Tuning a minibinder against an ATP-dependent zinc protease

The starting design is an 86-residue minibinder that lays its first helix and fourth strand against an ATP-dependent zinc protease from Thioalkalivibrio sp. All structures and binding outcomes here are computed, and none has been tested experimentally.

Target sequence: MQATHSQGGQRIVGWREWLALPELGIRRLQCKIDTGARTSALHALDLETFTQAGRPHVRFRLYPLHGDVRTSIACSAAVSDQRQIRSSNGQLERRYVILTPMILGQVRQEIEITLADRGPMRFGMLLGRQSLIDGNWLVDPARAFVNDRPAVARSPGAGPRVRTVGQG

Starting binder: EDAGSPKSERNLRRAIKWLLDQYFDDDELEDIQSKEREYSIDDDTIKRRFIFTTKDGKELLIISVTTNKKTGPQLLIPEMYDFENQ

In silico complex, binder last:
């Protein structure tokens, strides 16, 4: 028995988990745990900047269903960082970063998320290394969904609008 | 693309299930009561309402779906109601 080792004091994630992004209106989203990426990433399309209360914001469409490209919700968030990155082929690409709370298991923490067109992907969200470090998470690559799905907190009123597109 | 095609209806059901998962825990969903109402807005547009009620009758989720009869379901709007007195 490892006397200095405490499983009860260490937070564990599998290679994929459910999490919430409550300020984006998402109470349960499947993410892949990606220690190879420093910053978390979220697949987002139709990015449009605007100003609210004198601060930059971004609107975008988020695809919450695993592996589905037809169902989306409209989201917005304050921009935490914005950079233009020149790729190796000379293309300028705009990267927006948002700072937003995440709930994973019983833990609420602020995380940075880069919004990008990630193309056709099974996972719309990757939880990156910085968020794992900040939350003191260890990864068990042999497991999935180690943490319970986030509890729902229901409020009366309108929820996020969902759009589904027809066949193409 | 016709409204109500098997593929269009499957996509709608996936979206509805995702919304249910945003509002209800698994044990609540096991006993959830559901019904559907449909009415026409105009010649080309119908509205469907999917109504989900918890077993104790205290919480209600209504998902309103606006559908063009030719293209299928387009917009889902959830509204949550909480009734404290019975």
């Amino acid at each position: 028995m490892q006397a200095t080792h405490s499983q009860g004091g260490q937070r564990i994630v599998g290679w994929r988990e459910w999490l919430a992004l409550p300020e984006l209106g998402i109470r349960r989203l499947q993410c892949k745990i990606d220690t190879g990426a420093r910053t978390s990433a979220l697949h987002a399309l139709d990015l449009e900047t605007f100003t609210q209360a004198g601060r930059p914001h971004v609107r975008f469409r988020l695809y919450p269903l695993h592996g589905d490209v037809r169902t989306s919700i409209a989201c917005s968030a304050a921009v935490s960082d914005q950079r233009q990155i020149r790729s190796s082929n000379g293309q300028l690409e705009r990267r927006y970063v948002i700072l937003t709370p995440m709930i994973l298991g019983q833990v609420r923490q602020e995380i940075e998320i880069t919004l990008a067109d990630r193309g056709p992907m099974r996972f719309g969200m990757l939880l990156g290394r910085q968020s794992l470090i900040d939350g003191n998470w260890l990864v068990d690559p042999a497991r999935a969904f180690v943490n319970d799905r986030p509890a729902v907190a229901r409020s009366p009123g309108a929820g996020p609008r969902v759009r589904t597109v027809g066949q193409g | 693309e016709d409204a109500g095609s098997p593929k269009s209806e499957r996509n709608l059901r996936r979206a509805i299930k995702w919304l249910l998962d945003q509002y209800f825990d698994d044990d609540e969903l096991e006993d959830i009561q559901s019904k559907e109402r449909e009415y026409s807005i105009d010649d080309d547009t119908i509205k469907r309402r999917f109504i989900f009620t918890t077993k104790d009758g205290k919480e209600l989720l209504i998902i309103s779906v606006t559908t063009n009869k030719k293209t299928g379901p387009q917009l889902l709007i959830p509204e949550m109601y909480d009734f404290e007195n019975q």

The binder's fourth strand makes backbone hydrogen bonds along the target from Gly157 to Thr164. On its first helix, Trp18 nestles among target Pro64, Leu65, Ile73 and Val162, while acidic binder residues pair with arginines on the target.

Binder Leu75, in the fourth strand, rests against target Arg161. Is Leu75 to Phe predicted to make the binder stick better? Yes, predicted binding improves, and this candidate becomes the baseline, the design that mutations are made on and compared with. The ring reaches target Arg163 as well as Arg161, although binder Pro78 loses touch with target Pro160. Covering the hydrocarbon stems of both arginines may explain the gain.

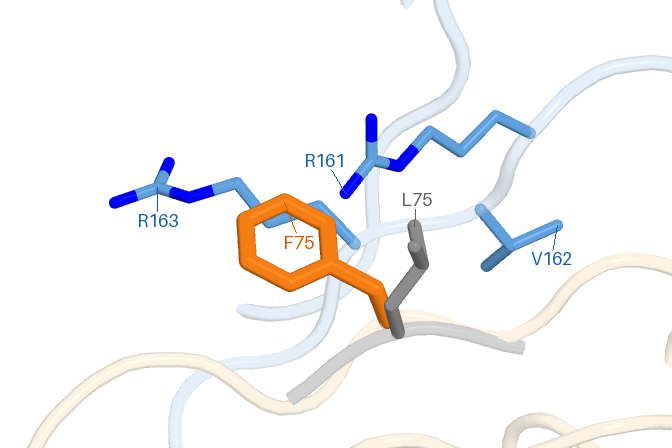
Leu75 to Phe, with the old side chain gray, the new one orange, and target Arg161, Val162 and Arg163 blue. Dashes in these pictures mark polar contacts in a single prediction; the text counts only contacts that most of the models share.

With Phe75 lying against those arginines, would Phe75 to Ile help or hurt the modelled interaction? It helps, and Ile75 is carried forward. Isoleucine touches both arginines, and binder Pro78 regains target Pro160. A beta-branched side chain favors strand geometry, which may seat this segment better.

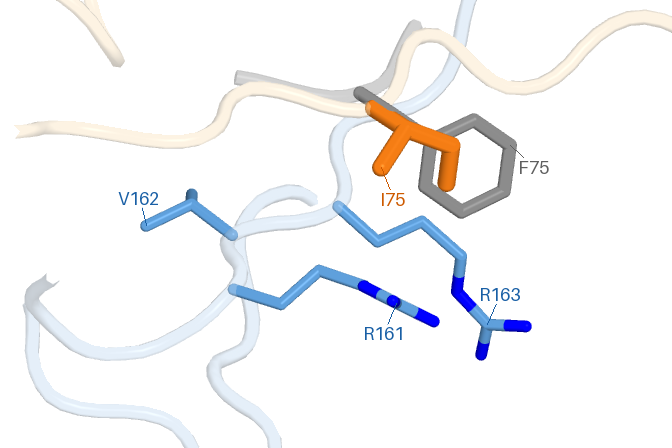
Phe75 to Ile beside target Arg161, Val162 and Arg163.

In the same strand, Pro73 touches target Arg163, while Gln74 pairs with the backbone of target Thr164 and lies against it and Gly166. Does predicted binding get worse or better with Pro73 to Gly plus Gln74 to Asn? Better, and both join the baseline. Asn74 keeps the pairing and adds hydrogen bonds to Thr164. Gly73 only grazes the target, and binder Ala15 and Ile75 ease away from target Thr164 and Arg163, respectively. The new bonds or a freer backbone could be responsible, but the mutations cannot be judged separately.

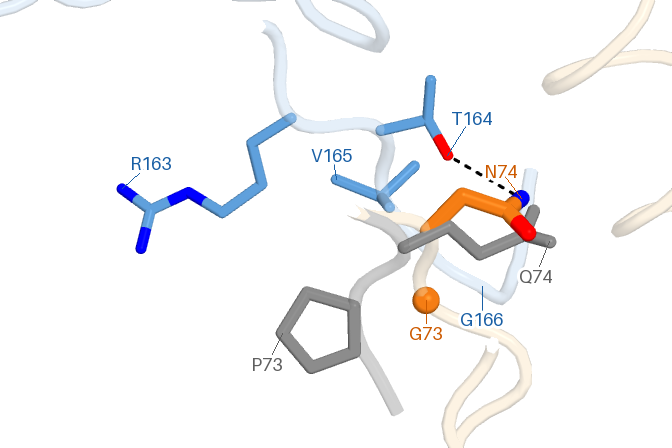
Pro73 to Gly and Gln74 to Asn along target Arg163 through Gly166.

Tyr23, on the binder's first helix, leans on target Arg154 and hydrogen bonds to it through the backbone. If Tyr23 to Phe is made, does predicted binding suffer? No, it holds about steady, and the baseline is unchanged. The backbone bond survives, binder residues 23 and 24 stop leaning on Arg154, and binder Trp18 picks up target Pro160. The hydroxyl seems dispensable.

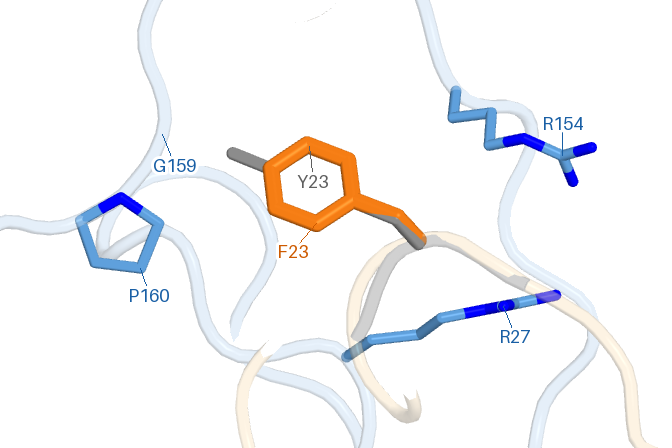
Tyr23 to Phe among target Arg27, Arg154, Gly159 and Pro160.

Binder Asn74 holds target Thr164 through both backbone and side chain. Is Asn74 to Arg expected to tighten binding? No, predicted binding is worse, so Asn74 stays. Only the backbone pairing remains at this position. Arginine is probably too long to reproduce asparagine's close hydrogen bonding.

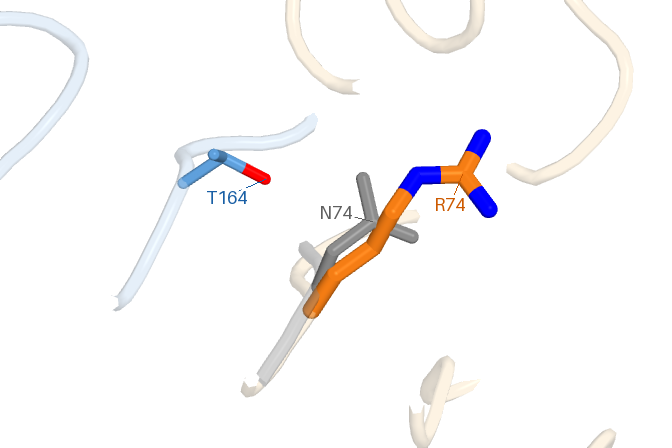
Asn74 to Arg next to target Thr164.

Leu19, on the binder's first helix, sits against target Val162. Would Leu19 to Phe help or hurt the computed interaction? It hurts a great deal. Phenylalanine still touches Val162, so the contacts do not explain the drop. The rigid ring may simply be too bulky for this spot.

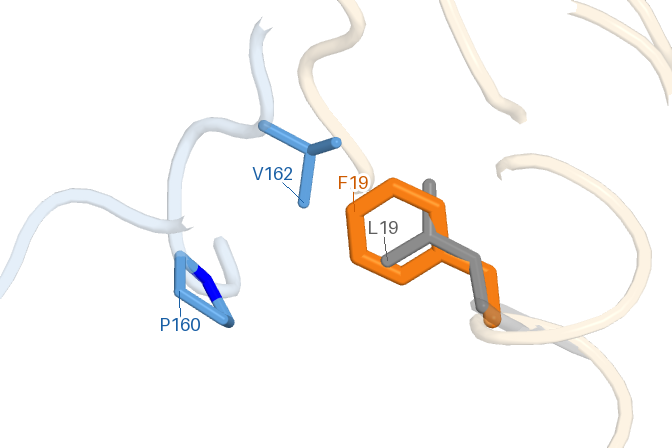
Leu19 to Phe near target Pro160 and Val162.

Back at binder Asn74, the hydrogen-bonding partner of target Thr164, does predicted binding get worse or better with Asn74 to Leu? Much worse. Leucine keeps the backbone pairing and rests against Thr164, but its other hydrogen bonds vanish. Since leucine is close to asparagine in size, polarity appears to matter here.

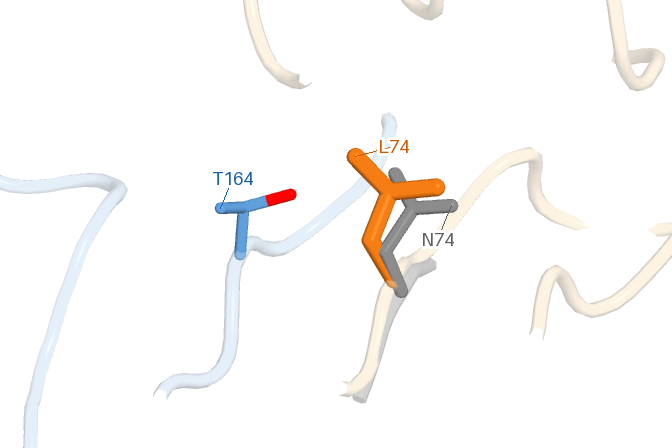
Asn74 to Leu next to target Thr164.

Glu59, in the binder's third strand, forms a salt bridge with target Arg154, and Glu79, in the fourth, touches target Gly157. If Glu59 to Lys and Glu79 to Phe are made together, does modelled binding suffer? Yes, severely. The binder adopts a different pose, with Phe79 against target Arg163 and Lys59 lacking a consistent partner. Putting a positive charge near Arg154 is a plausible cause, though either mutation could contribute.

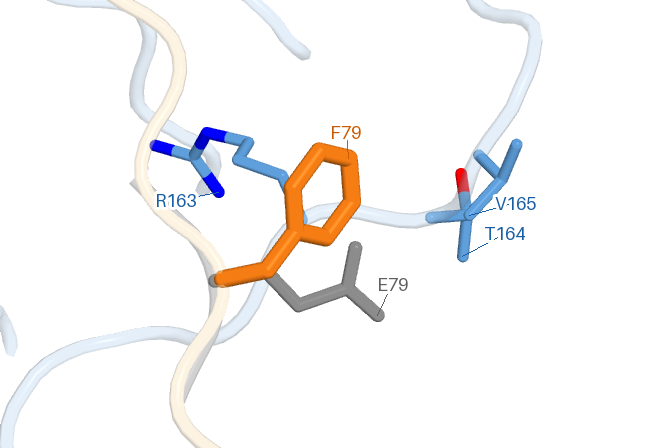
Glu79 to Phe near target Arg163, Thr164 and Val165, with the old binder laid onto the new pose.

Ala15, on the binder's first helix, just brushes target Thr71, Val162 and Thr164, while Ile77, in its fourth strand, grazes target Arg161. Are Ala15 to Gln and Ile77 to Val together predicted to make the binder stick better? No, this candidate fares far worse. Gln15 hydrogen bonds to Thr71 and presses on Thr164, and Val77 settles against Arg161. However, binder Asn11 and Asn74 each lose a hydrogen bond, and binder Leu76 no longer rests on Val162. The larger glutamine may crowd its neighbors, but its effect cannot be separated from the valine's.

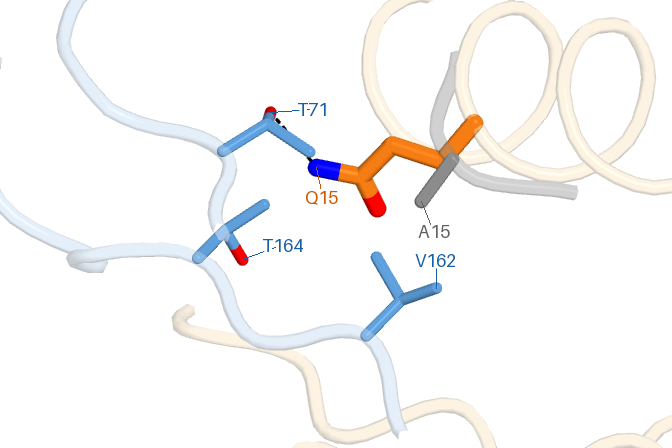
Ala15 to Gln among target Thr71, Val162 and Thr164.

Glu28, on the binder's second helix, makes a salt bridge with target Arg154. Would Glu28 to Tyr help or hurt the predicted interaction? It hurts. Tyrosine finds no lasting contact with the target, and the missing charge pair is the likely cost.

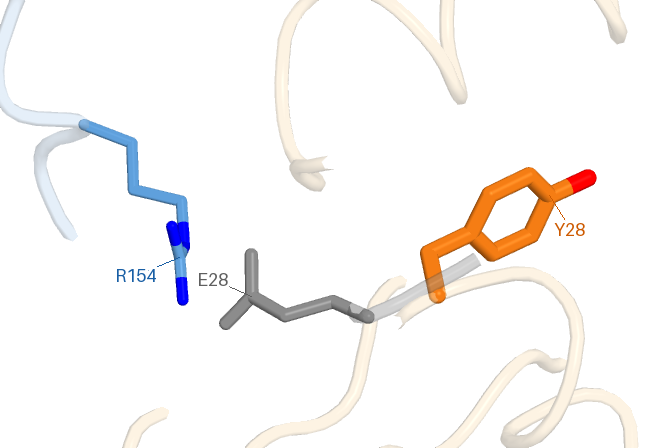
Glu28 to Tyr near target Arg154.

Binder Pro78, in the fourth strand, pairs with the backbone of target Gly159 and fits against both Gly159 and Pro160. Does computed binding get worse or better with Pro78 to Leu? Worse, by a wide margin. Leucine keeps the Gly159 contacts but loses Pro160. Contacts rearrange elsewhere too, and binder Asp25 gives up its salt bridge to target Arg27. Proline's compact ring probably suits this flat stretch of target loop.

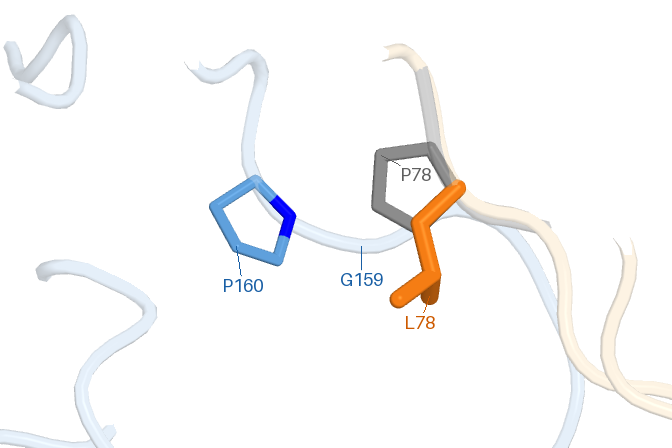
Pro78 to Leu against target Gly159 and Pro160.

If binder Glu28, the charge partner of target Arg154, undergoes the mutation Glu28 to Trp, does predicted binding suffer? Yes, badly. Tryptophan makes no stable target contact, and binder Trp18, Phe24 and Asp25 lose contacts with target Val162, Arg154 and Arg27, respectively. That wider disturbance, on top of the lost salt bridge, may be why it costs more than tyrosine.

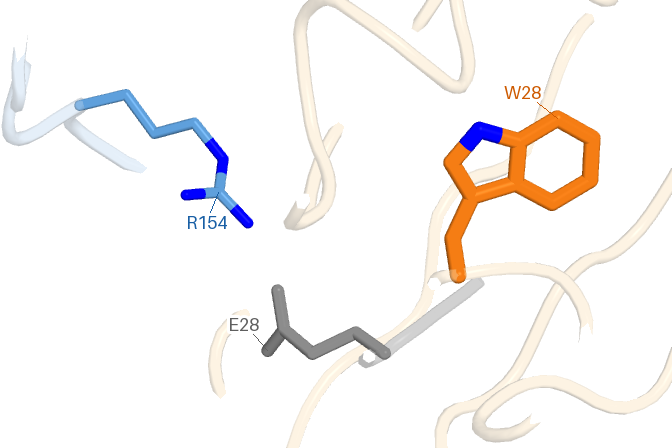
Glu28 to Trp near target Arg154.

With binder Pro78 nestled against target Gly159 and Pro160, is Pro78 to Met expected to strengthen binding? No, predicted binding is worse. Like leucine, methionine holds Gly159 and lets go of Pro160, which binder Trp18 and Leu19 now touch. Its flexible chain may be easier to accommodate than leucine's, but neither supplies proline's backbone constraint.

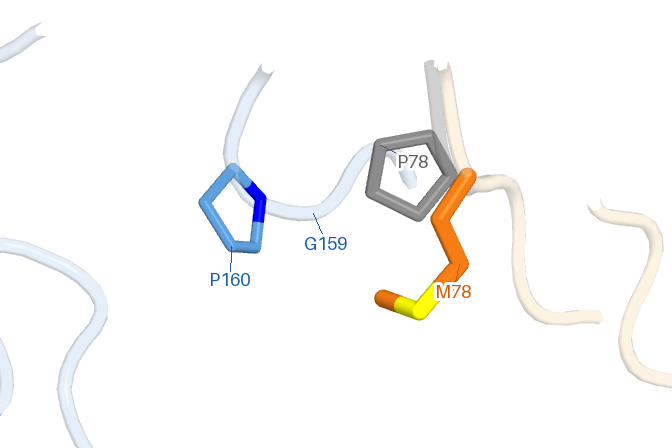
Pro78 to Met against target Gly159 and Pro160.

In the binder's fourth strand, Gly72 skims target Val165 and Gly166, while Leu76 pairs with the backbone of target Val162 and lies against it. Would Gly72 to Asn plus Leu76 to Trp help or hurt the modelled interaction? They hurt greatly. This candidate cannot be placed reliably on the target, so there are no new contacts to interpret. Tryptophan may overfill the space beside Val162, or the glycine's flexibility may be needed.

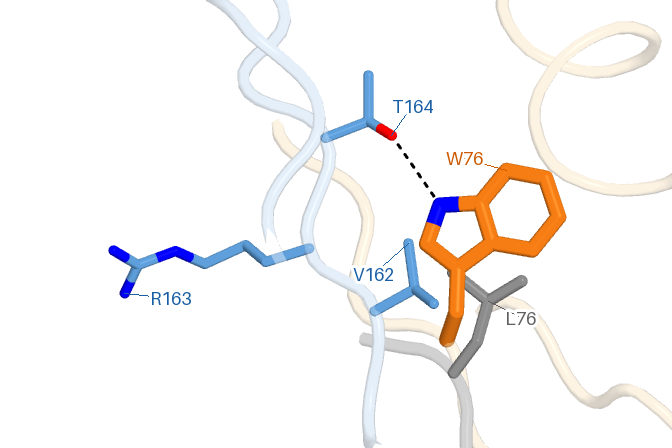
Leu76 to Trp beside target Val162, Arg163 and Thr164.

Binder Glu79 lies against target Gly157. Does predicted binding get worse or better with Glu79 to Lys? Worse. The binder shifts, leaving Lys79 only in glancing contact with target Thr164. Binder Glu1 gains a salt bridge to target Arg70, but binder Arg14 loses its bridge to target Asp68, and Trp18 leaves target Leu65. A positive charge may be unwelcome along this arginine-rich segment.

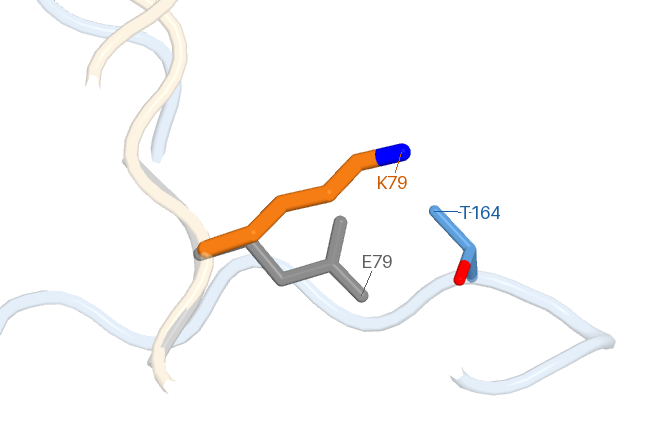
Glu79 to Lys near target Thr164, with the old binder laid onto the new pose.

The best design overall carries Pro73 to Gly, Gln74 to Asn and Leu75 to Ile. It is predicted to bind far better than the start, with a confidently modelled interface.

Final binder: EDAGSPKSERNLRRAIKWLLDQYFDDDELEDIQSKEREYSIDDDTIKRRFIFTTKDGKELLIISVTTNKKTGGNILIPEMYDFENQ

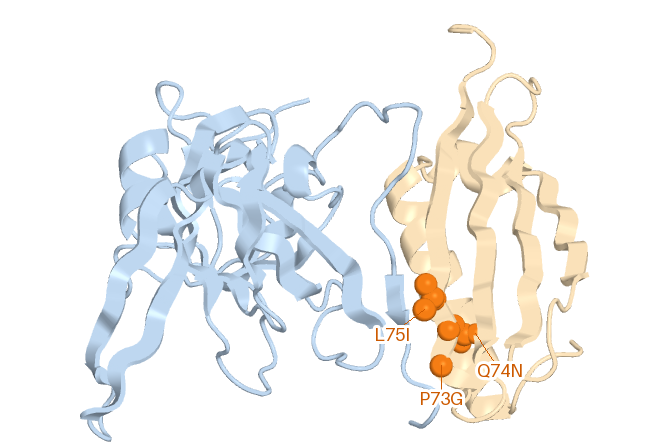
The final complex, with the target pale blue, the binder pale orange, and side chains that differ from the start as orange spheres.

The predictions favor a binder strand that pairs with target Gly157, Gly159, Val162 and Thr164 through binder positions 80, 78, 76 and 74. Along it, they prefer a short polar asparagine at 74 (tested alongside Gly73), a beta-branched isoleucine at 75 against target Arg161, and proline at 78. Binder Trp18, Leu19 and Leu76 form a hydrophobic cluster around target Val162, while acidic binder residues at 28 and 59 meet target Arg154 and another at 25 meets target Arg27. Position 23 accepts tyrosine or phenylalanine.

The same predictions argue against extra bulk around target Val162, aromatic replacements for binder Glu28, long or greasy side chains at 74, and turning acidic residues positive near the target's arginines.